# Reshaping a nanobody against a MarR family regulator

The starting design is a 121-residue nanobody set against a bacterial MarR family EPS-associated transcriptional regulator. All structures and binding effects described here come from computational prediction, not measurement.

Target sequence: MSASAEESSLRVLRLLEKNPQLTQRELAVELGVSLGKANYCVQALLTKGFIKLQNFRGSNNKLAYAYLLTPSGIAAKSNLALSFLQIKMAEYERLRAEIELLQRETGVVALHGGVVNQMDVT

Starting design: EVQLVESGGGTVQPGGSLRLSCEVSGTISDIDAMGWDRQAPGKQRELVATISWWGVTNYADSVKGRFAISRDKDKNTVYLEMNNLKPEDTAVYYCDVNAYVGDDVKPKHSWGQGTQVTVSS

Computed backbone of the complex, before any changes:
Amino acid sequence: MSASAEESSLRVLRLLEKNPQLTQRELAVELGVSLGKANYCVQALLTKGFIKLQNFRGSNNKLAYAYLLTPSGIAAKSNLALSFLQIKMAEYERLRAEIELLQRETGVVALHGGVVNQMDVT
Amino acid sequence: EVQLVESGGGTVQPGGSLRLSCEVSGTISDIDAMGWDRQAPGKQRELVATISWWGVTNYADSVKGRFAISRDKDKNTVYLEMNNLKPEDTAVYYCDVNAYVGDDVKPKHSWGQGTQVTVSS
Repeated sequence: MSASAEESSLRVLRLLEKNPQLTQRELAVELGVSLGKANYCVQALLTKGFIKLQNFRGSNNKLAYAYLLTPSGIAAKSNLALSFLQIKMAEYERLRAEIELLQRETGVVALHGGVVNQMDVT
Repeated sequence: EVQLVESGGGTVQPGGSLRLSCEVSGTISDIDAMGWDRQAPGKQRELVATISWWGVTNYADSVKGRFAISRDKDKNTVYLEMNNLKPEDTAVYYCDVNAYVGDDVKPKHSWGQGTQVTVSS
């Protein structure tokens, strides 16, 4: 599974865990992708058995459905999160090193909250 | 507005078969989910079968193995094939639809007017 496919799977699993009743259009909007891509991702997770569809009668006897993470889906989400954490930590280290280089070149040390101290360049 | 046209109801003997259909029309842009409910005399309305946009189906336990739901995406039509019909299947069957209007991200729910299914010896 590619890193892009792993990220997409993780994002869908997270969204459905938080809001199991998302519709196809709501899911596409939350993911920032086309409806076709969102549907493809959901179908893949259904086929792998990571989620299942549960229908029920909602308020006022209206048709409703929800996506539930299966035990294998919960495990897959955890494994994907660990894999993606490693990727993000490597990206963080690269960005940290780049920021340190720029700070030495400019003499600027930026702090969280927008406070900037200028280093002495002699 | 959404309009539902149900057909295929009627009277059959026990063990018989019927195929219900429901065509969805009007100012809709897409369909989120479709299904069938039924209400027998003196009983509460129950969800019989549903089909999602992704083609995932669900059935009430009382109809599993006997009923099959399907849809035609191009015609916005849902079907319910009812086989091995029993007297307890006698009810008014209603089409259920969640459909999108325009660019709305939340669908609107609609019911049909119902079609009578009678299973009698």

Numbering runs sequentially along each chain, without an antibody scheme, and every swap is in the binder.

The binder's CDR1 and CDR3 loops meet a polar stretch of the target, T23 to E26. In CDR2, W53 and W54 lie against the target helix carrying N39, while T50 and N58 meet target strand residue N55. The framework joins in, with D37 forming a salt bridge to target R57 and L47 resting on target L63.

## Trial 1: D32I, S52R and W53Y

Binder D32 touches target T23 and hydrogen-bonds to Y65. Binder S52 grazes target L53, and W53 lies against target Q24 and N39. The triple variant is predicted to bind far less avidly than the starting design.

It cannot be placed reliably on the target. Lost hydrogen bonding or crowding by arginine could contribute, but the swaps cannot be separated.

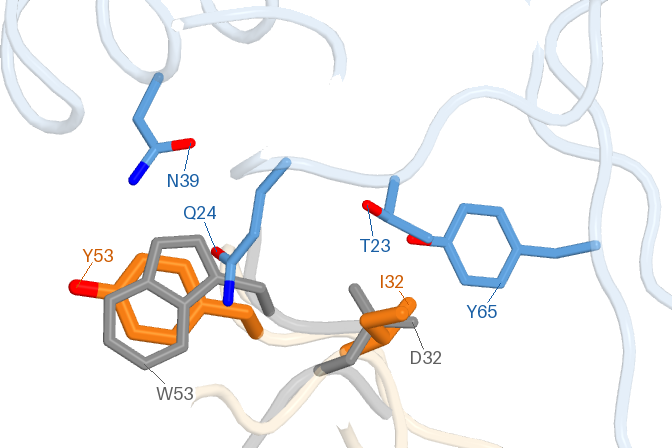
W53Y and D32I, laid onto the earlier design's pose, with old side chains gray, new ones orange and target T23, Q24, N39 and Y65 blue. Dashes in these pictures mark polar contacts in a single prediction; the description keeps to bonds found in a majority of the models.

## Trial 2: D32E

This swap lengthens the acidic side chain beside target T23 and Y65. D32E leaves the predicted hold on the target about as it was, so the starting design stays.

E32 keeps both contacts and adds hydrogen bonds to target Q24, while binder N98 loses its bond to the backbone of target L63. Gain and loss may cancel.

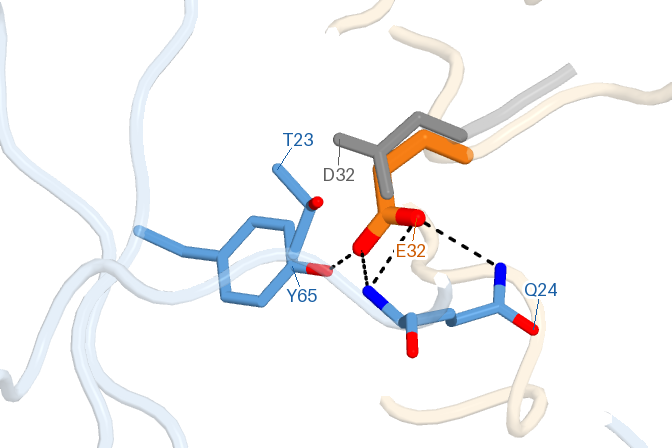
D32E beside target T23, Q24 and Y65.

## Trial 3: N58R, G102A and V105L

Binder N58 rests on target N55. The backbones of binder G102 and V105 hydrogen-bond to target R25 and T23, respectively, and V105 also touches target E26. Set against the starting design, the variant is a stronger predicted binder, and all three swaps carry forward.

Those contacts persist, and L105 also reaches target R25. Binder D30 gains a salt bridge to that arginine, though Y100 loses a hydrogen bond to target T23. Leucine may cover the nonpolar stems of target R25 and E26 better, but its share is not isolated.

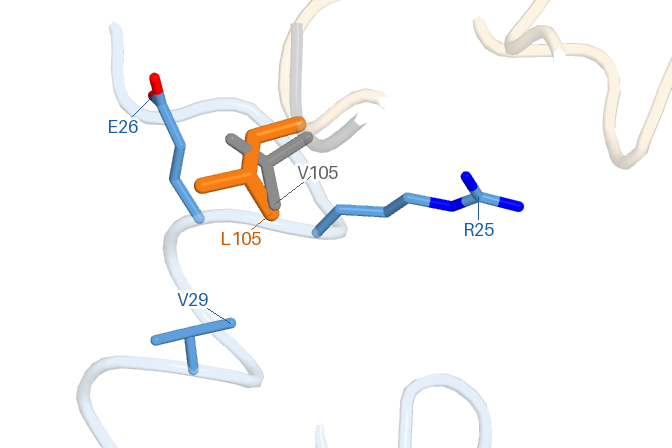
V105L with target R25, E26 and V29.

## Trial 4: S29A, G35E and N98R

Binder S29 hydrogen-bonds to target R25, G35 skims target L63, and N98 bonds to that leucine's backbone. Relative to the best design so far, these swaps are predicted to strongly disfavor complex formation, and they are dropped.

No dependable binding arrangement emerges. One possibility is that two larger, charged side chains fit poorly around the hydrophobic target L63.

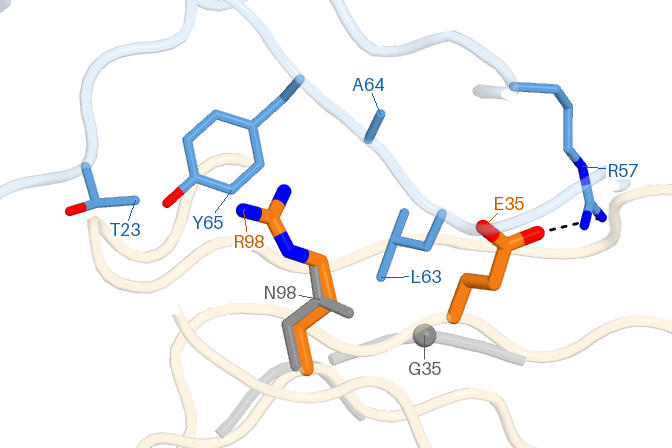
N98R and G35E near target R57, L63 and Y65.

## Trial 5: S29M, L105T and H109N

Binder S29 bonds to target R25, L105 covers target R25 and E26, and H109 leans on target K62 and L63. After these swaps, predicted affinity is far lower than for the best design so far, and none is kept.

The variant's position is too uncertain for contacts to explain this. Threonine and asparagine both offer less packing surface than the residues they replace, which may matter.

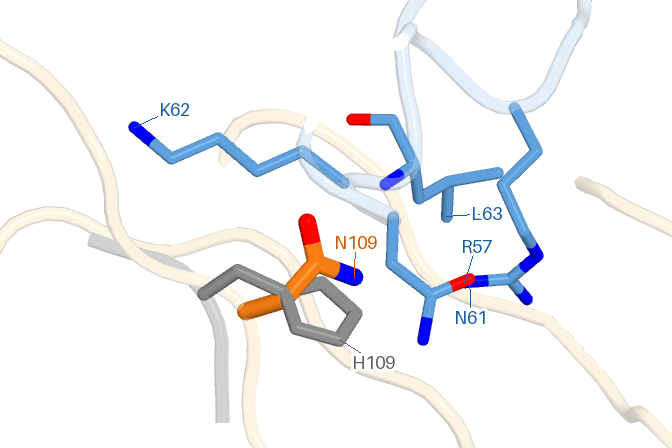
H109N beside target R57, N61, K62 and L63.

## Trial 6: W53F and W54T

Binder W53 touches target Q24 and N39. Binder W54 spreads across a patch including target V42, L46, L53 and Y67, and bonds to the backbone of target N39. Built from the best design so far, this variant is predicted to be much the weaker binder and is set aside.

It finds no convincing placement. Shrinking both tryptophans plausibly removes too much packing, though either swap could be responsible.

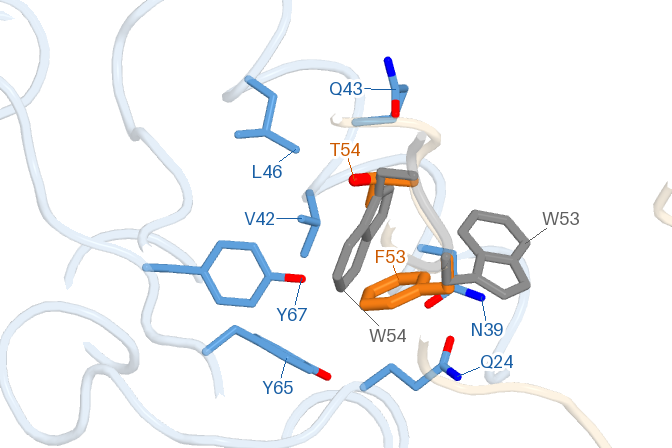
W54T and W53F facing target Q24, N39, V42, L46 and Y67.

## Trial 7: W54P

Proline replaces the tryptophan that spans target N39, V42, L46 and their neighbors. The W54P variant is expected to bind more avidly than the best design so far, and takes its place.

P54 touches only target L46 and L53. Binder W53 now reaches target V42 and the framework gains contacts with target R57 and L63, although binder D30 loses its salt bridge. Proline restricts the backbone, so it may hold CDR2 in a shape that seats its neighbors better. A residue with many contacts can still be worth replacing.

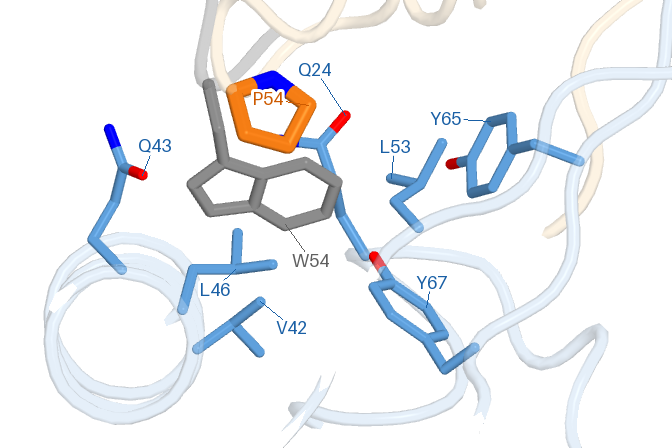
W54P among target V42, L46, L53 and Y67.

## Trial 8: D32E and P54V

Binder D32 bonds to target Y65, while P54 sits against target L46 and L53. The pair leaves the modelled hold looser than that of the best design so far, and is discarded.

E32 again bonds to target Q24, and V54 trades proline's partners for target V42 and Q43. Because D32E was roughly neutral earlier, suspicion falls on valine, although that comparison used a different background.

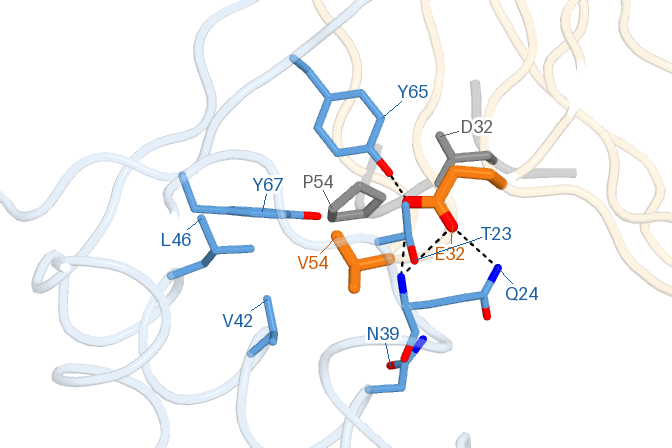
P54V and D32E with target Q24, V42, L46 and Y65.

## Trial 9: W53M and N98M

Binder W53 now contacts target Q24, N39 and V42 and hydrogen-bonds to Y65 and Y67. Binder N98 bonds to the backbone of target L63. Set against the best design so far, the variant is a far weaker predicted binder and is not kept.

M53 retains only target Q24, and M98 touches target L63 without bonding. Methionine cannot replace either hydrogen-bond donor, so both swaps may cost something.

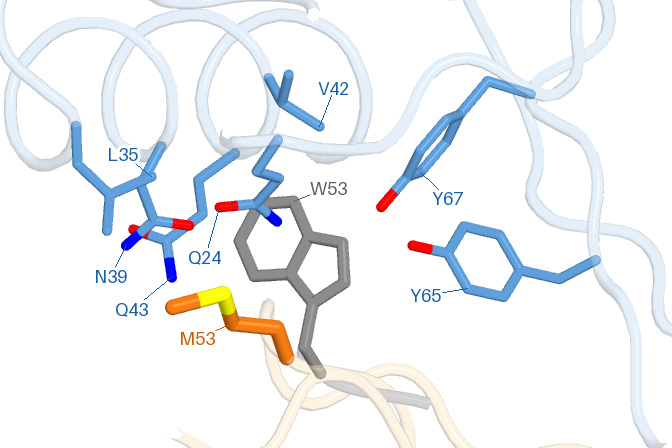
W53M near target Q24, N39, V42, Y65 and Y67.

## Trial 10: L105F

Binder L105 lies across target R25 and E26, its backbone bonded to target T23. Relative to the best design so far, L105F is computed to strongly disfavor complex formation, so leucine stays.

F105 keeps the backbone bond but shifts its packing to target V29, and binder K106 stops nestling against target E26. The rigid ring is probably too bulky for the place leucine occupies.

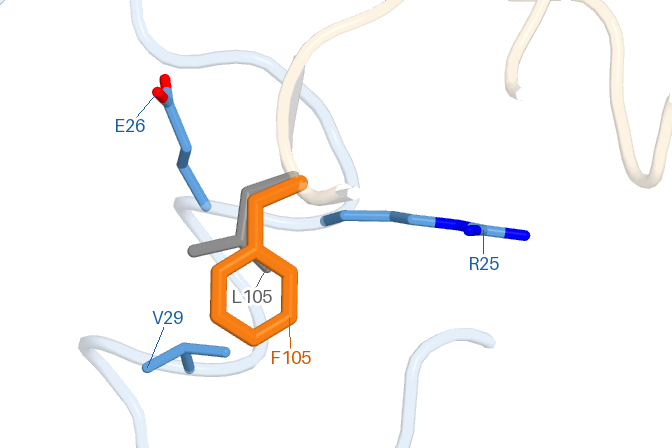
L105F beside target R25, E26 and V29.

## Trial 11: D30E and R58K

Binder D30 only brushes target Q24, R25 and L35, and R58 rests on target N55. After these swaps, predicted affinity is about the same, and the best design so far is unchanged.

E30 forms a salt bridge with target R25, and K58 bonds to the backbone of target N55. New polar contacts must compete with water, which may explain why they bring no clear gain.

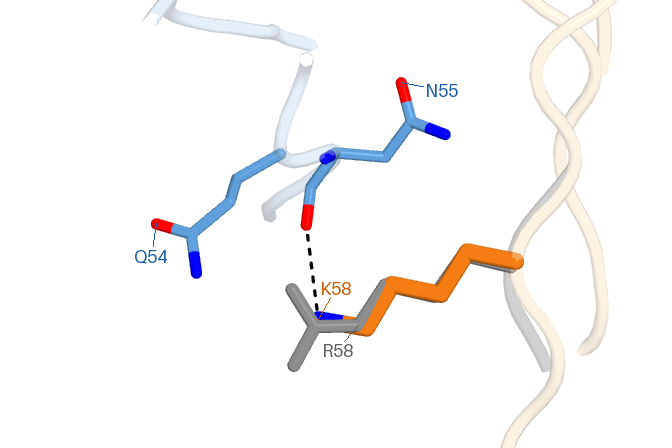
R58K next to target Q54 and N55.

## Trial 12: D32V, T50G and N98K

Binder D32, T50 and N98 hydrogen-bond to target Y65, N55 and the L63 backbone, respectively. Built from the best design so far, the variant is modelled as by far the weaker binder and is dropped.

All those bonds vanish, the binder shifts, and its D37 loses the salt bridge to target R57. Together, the original polar residues probably help set the binder's orientation.

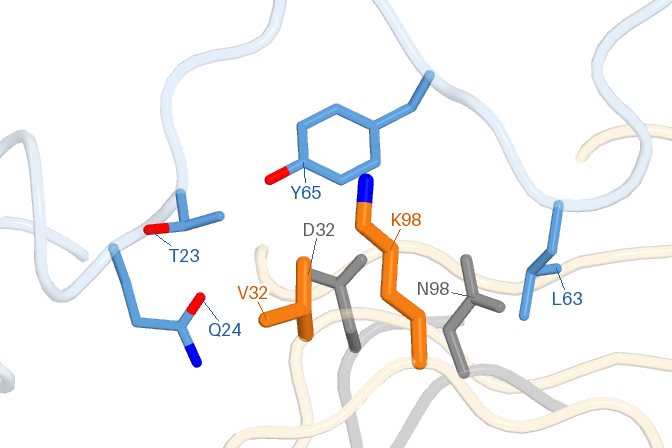
D32V and N98K with target T23, Q24, L63 and Y65.

## Trial 13: W53F and H109F

Binder W53 bonds to target Y65 and Y67, and H109 touches target K62. This variant is predicted to bind far less avidly than the best design so far, and neither swap stays.

F53 preserves packing against target Q24, N39 and V42 but loses the tyrosine bonds, while F109 adds target L63. Phenylalanine lacks tryptophan's ring NH, a plausible cause, although H109F may share the blame.

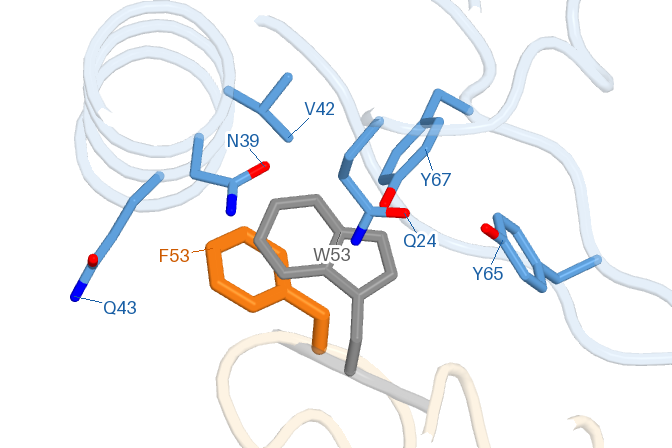
W53F among target Q24, N39, V42, Y65 and Y67.

## Trial 14: P54V

Here the only change is to the proline lying against target L46 and L53. P54V leaves the predicted hold looser than that of the best design so far, so proline remains.

V54 touches target V42, Q43 and L46 but not L53, and binder E46 loses its backbone bond to target R57. This supports the suspicion from trial 8: proline's shape seems to offer something that a similarly sized nonpolar residue does not.

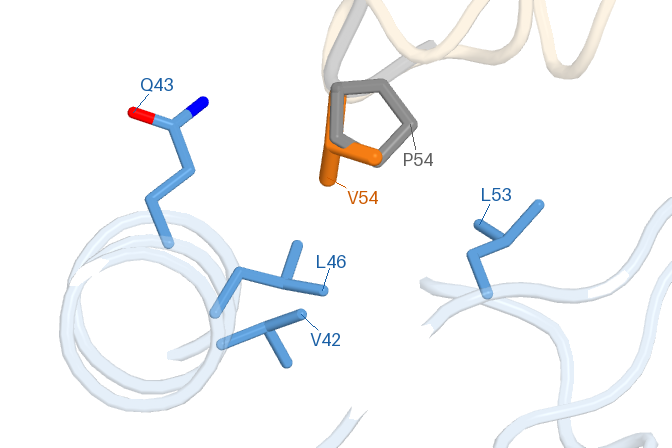
P54V against target V42, Q43, L46 and L53.

## Trial 15: S52L and R58E

Binder S52 touches target L53, and R58 rests on target N55. Set against the best design so far, the variant is a stronger predicted binder, and both swaps are kept.

L52 spans target L53 and Y65, and E58 hydrogen-bonds to both the side chain and backbone of target N55. Added hydrophobic cover, better polar pairing or both could explain the gain. Binder D96 also gains a salt bridge to target R57, but that appeared in trials 13 and 14 without rescuing them.

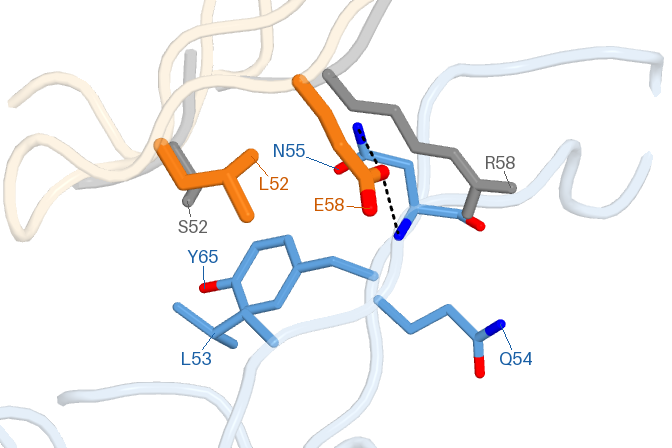
R58E and S52L beside target L53, Q54, N55 and Y65.

## The design with S52L, W54P, N58E, G102A and V105L

The overall best design comes from trial 15. It is predicted to bind far better than the start, with moderate confidence in its modelled interface.

Final design: EVQLVESGGGTVQPGGSLRLSCEVSGTISDIDAMGWDRQAPGKQRELVATILWPGVTEYADSVKGRFAISRDKDKNTVYLEMNNLKPEDTAVYYCDVNAYVADDLKPKHSWGQGTQVTVSS

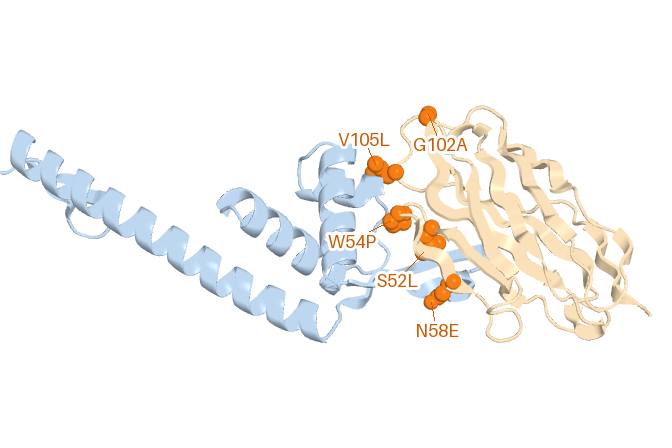
The final complex, with the target pale blue, the binder pale orange and side chains that differ from the start as orange spheres.

## What this target wants from a binder

In CDR2, the predictions favor leucine at 52 and proline at 54 against the target's L46, L53 and Y65 patch, with tryptophan at 53 supplying both packing and hydrogen bonds. Target N55 appears to suit polar partners, here threonine at binder position 50 and glutamate at 58. The benefits of L52 and E58 are seen only together.

Along target T23 to E26, the favored binder has CDR3 backbone hydrogen bonds, an aliphatic side chain at 105 and a positive charge at 106. It also keeps polar D32 and N98 for target Y65 and the L63 backbone, and acidic D37 and D96 for target R57.

The predictions argue most directly against phenylalanine at 105 and valine in place of P54. Every variant replacing binder W53 or N98 also fares far worse, though always alongside other swaps. Extra hydrogen bonds or salt bridges alone do not reliably improve predicted binding, so each is best weighed against what the rest of the interface loses.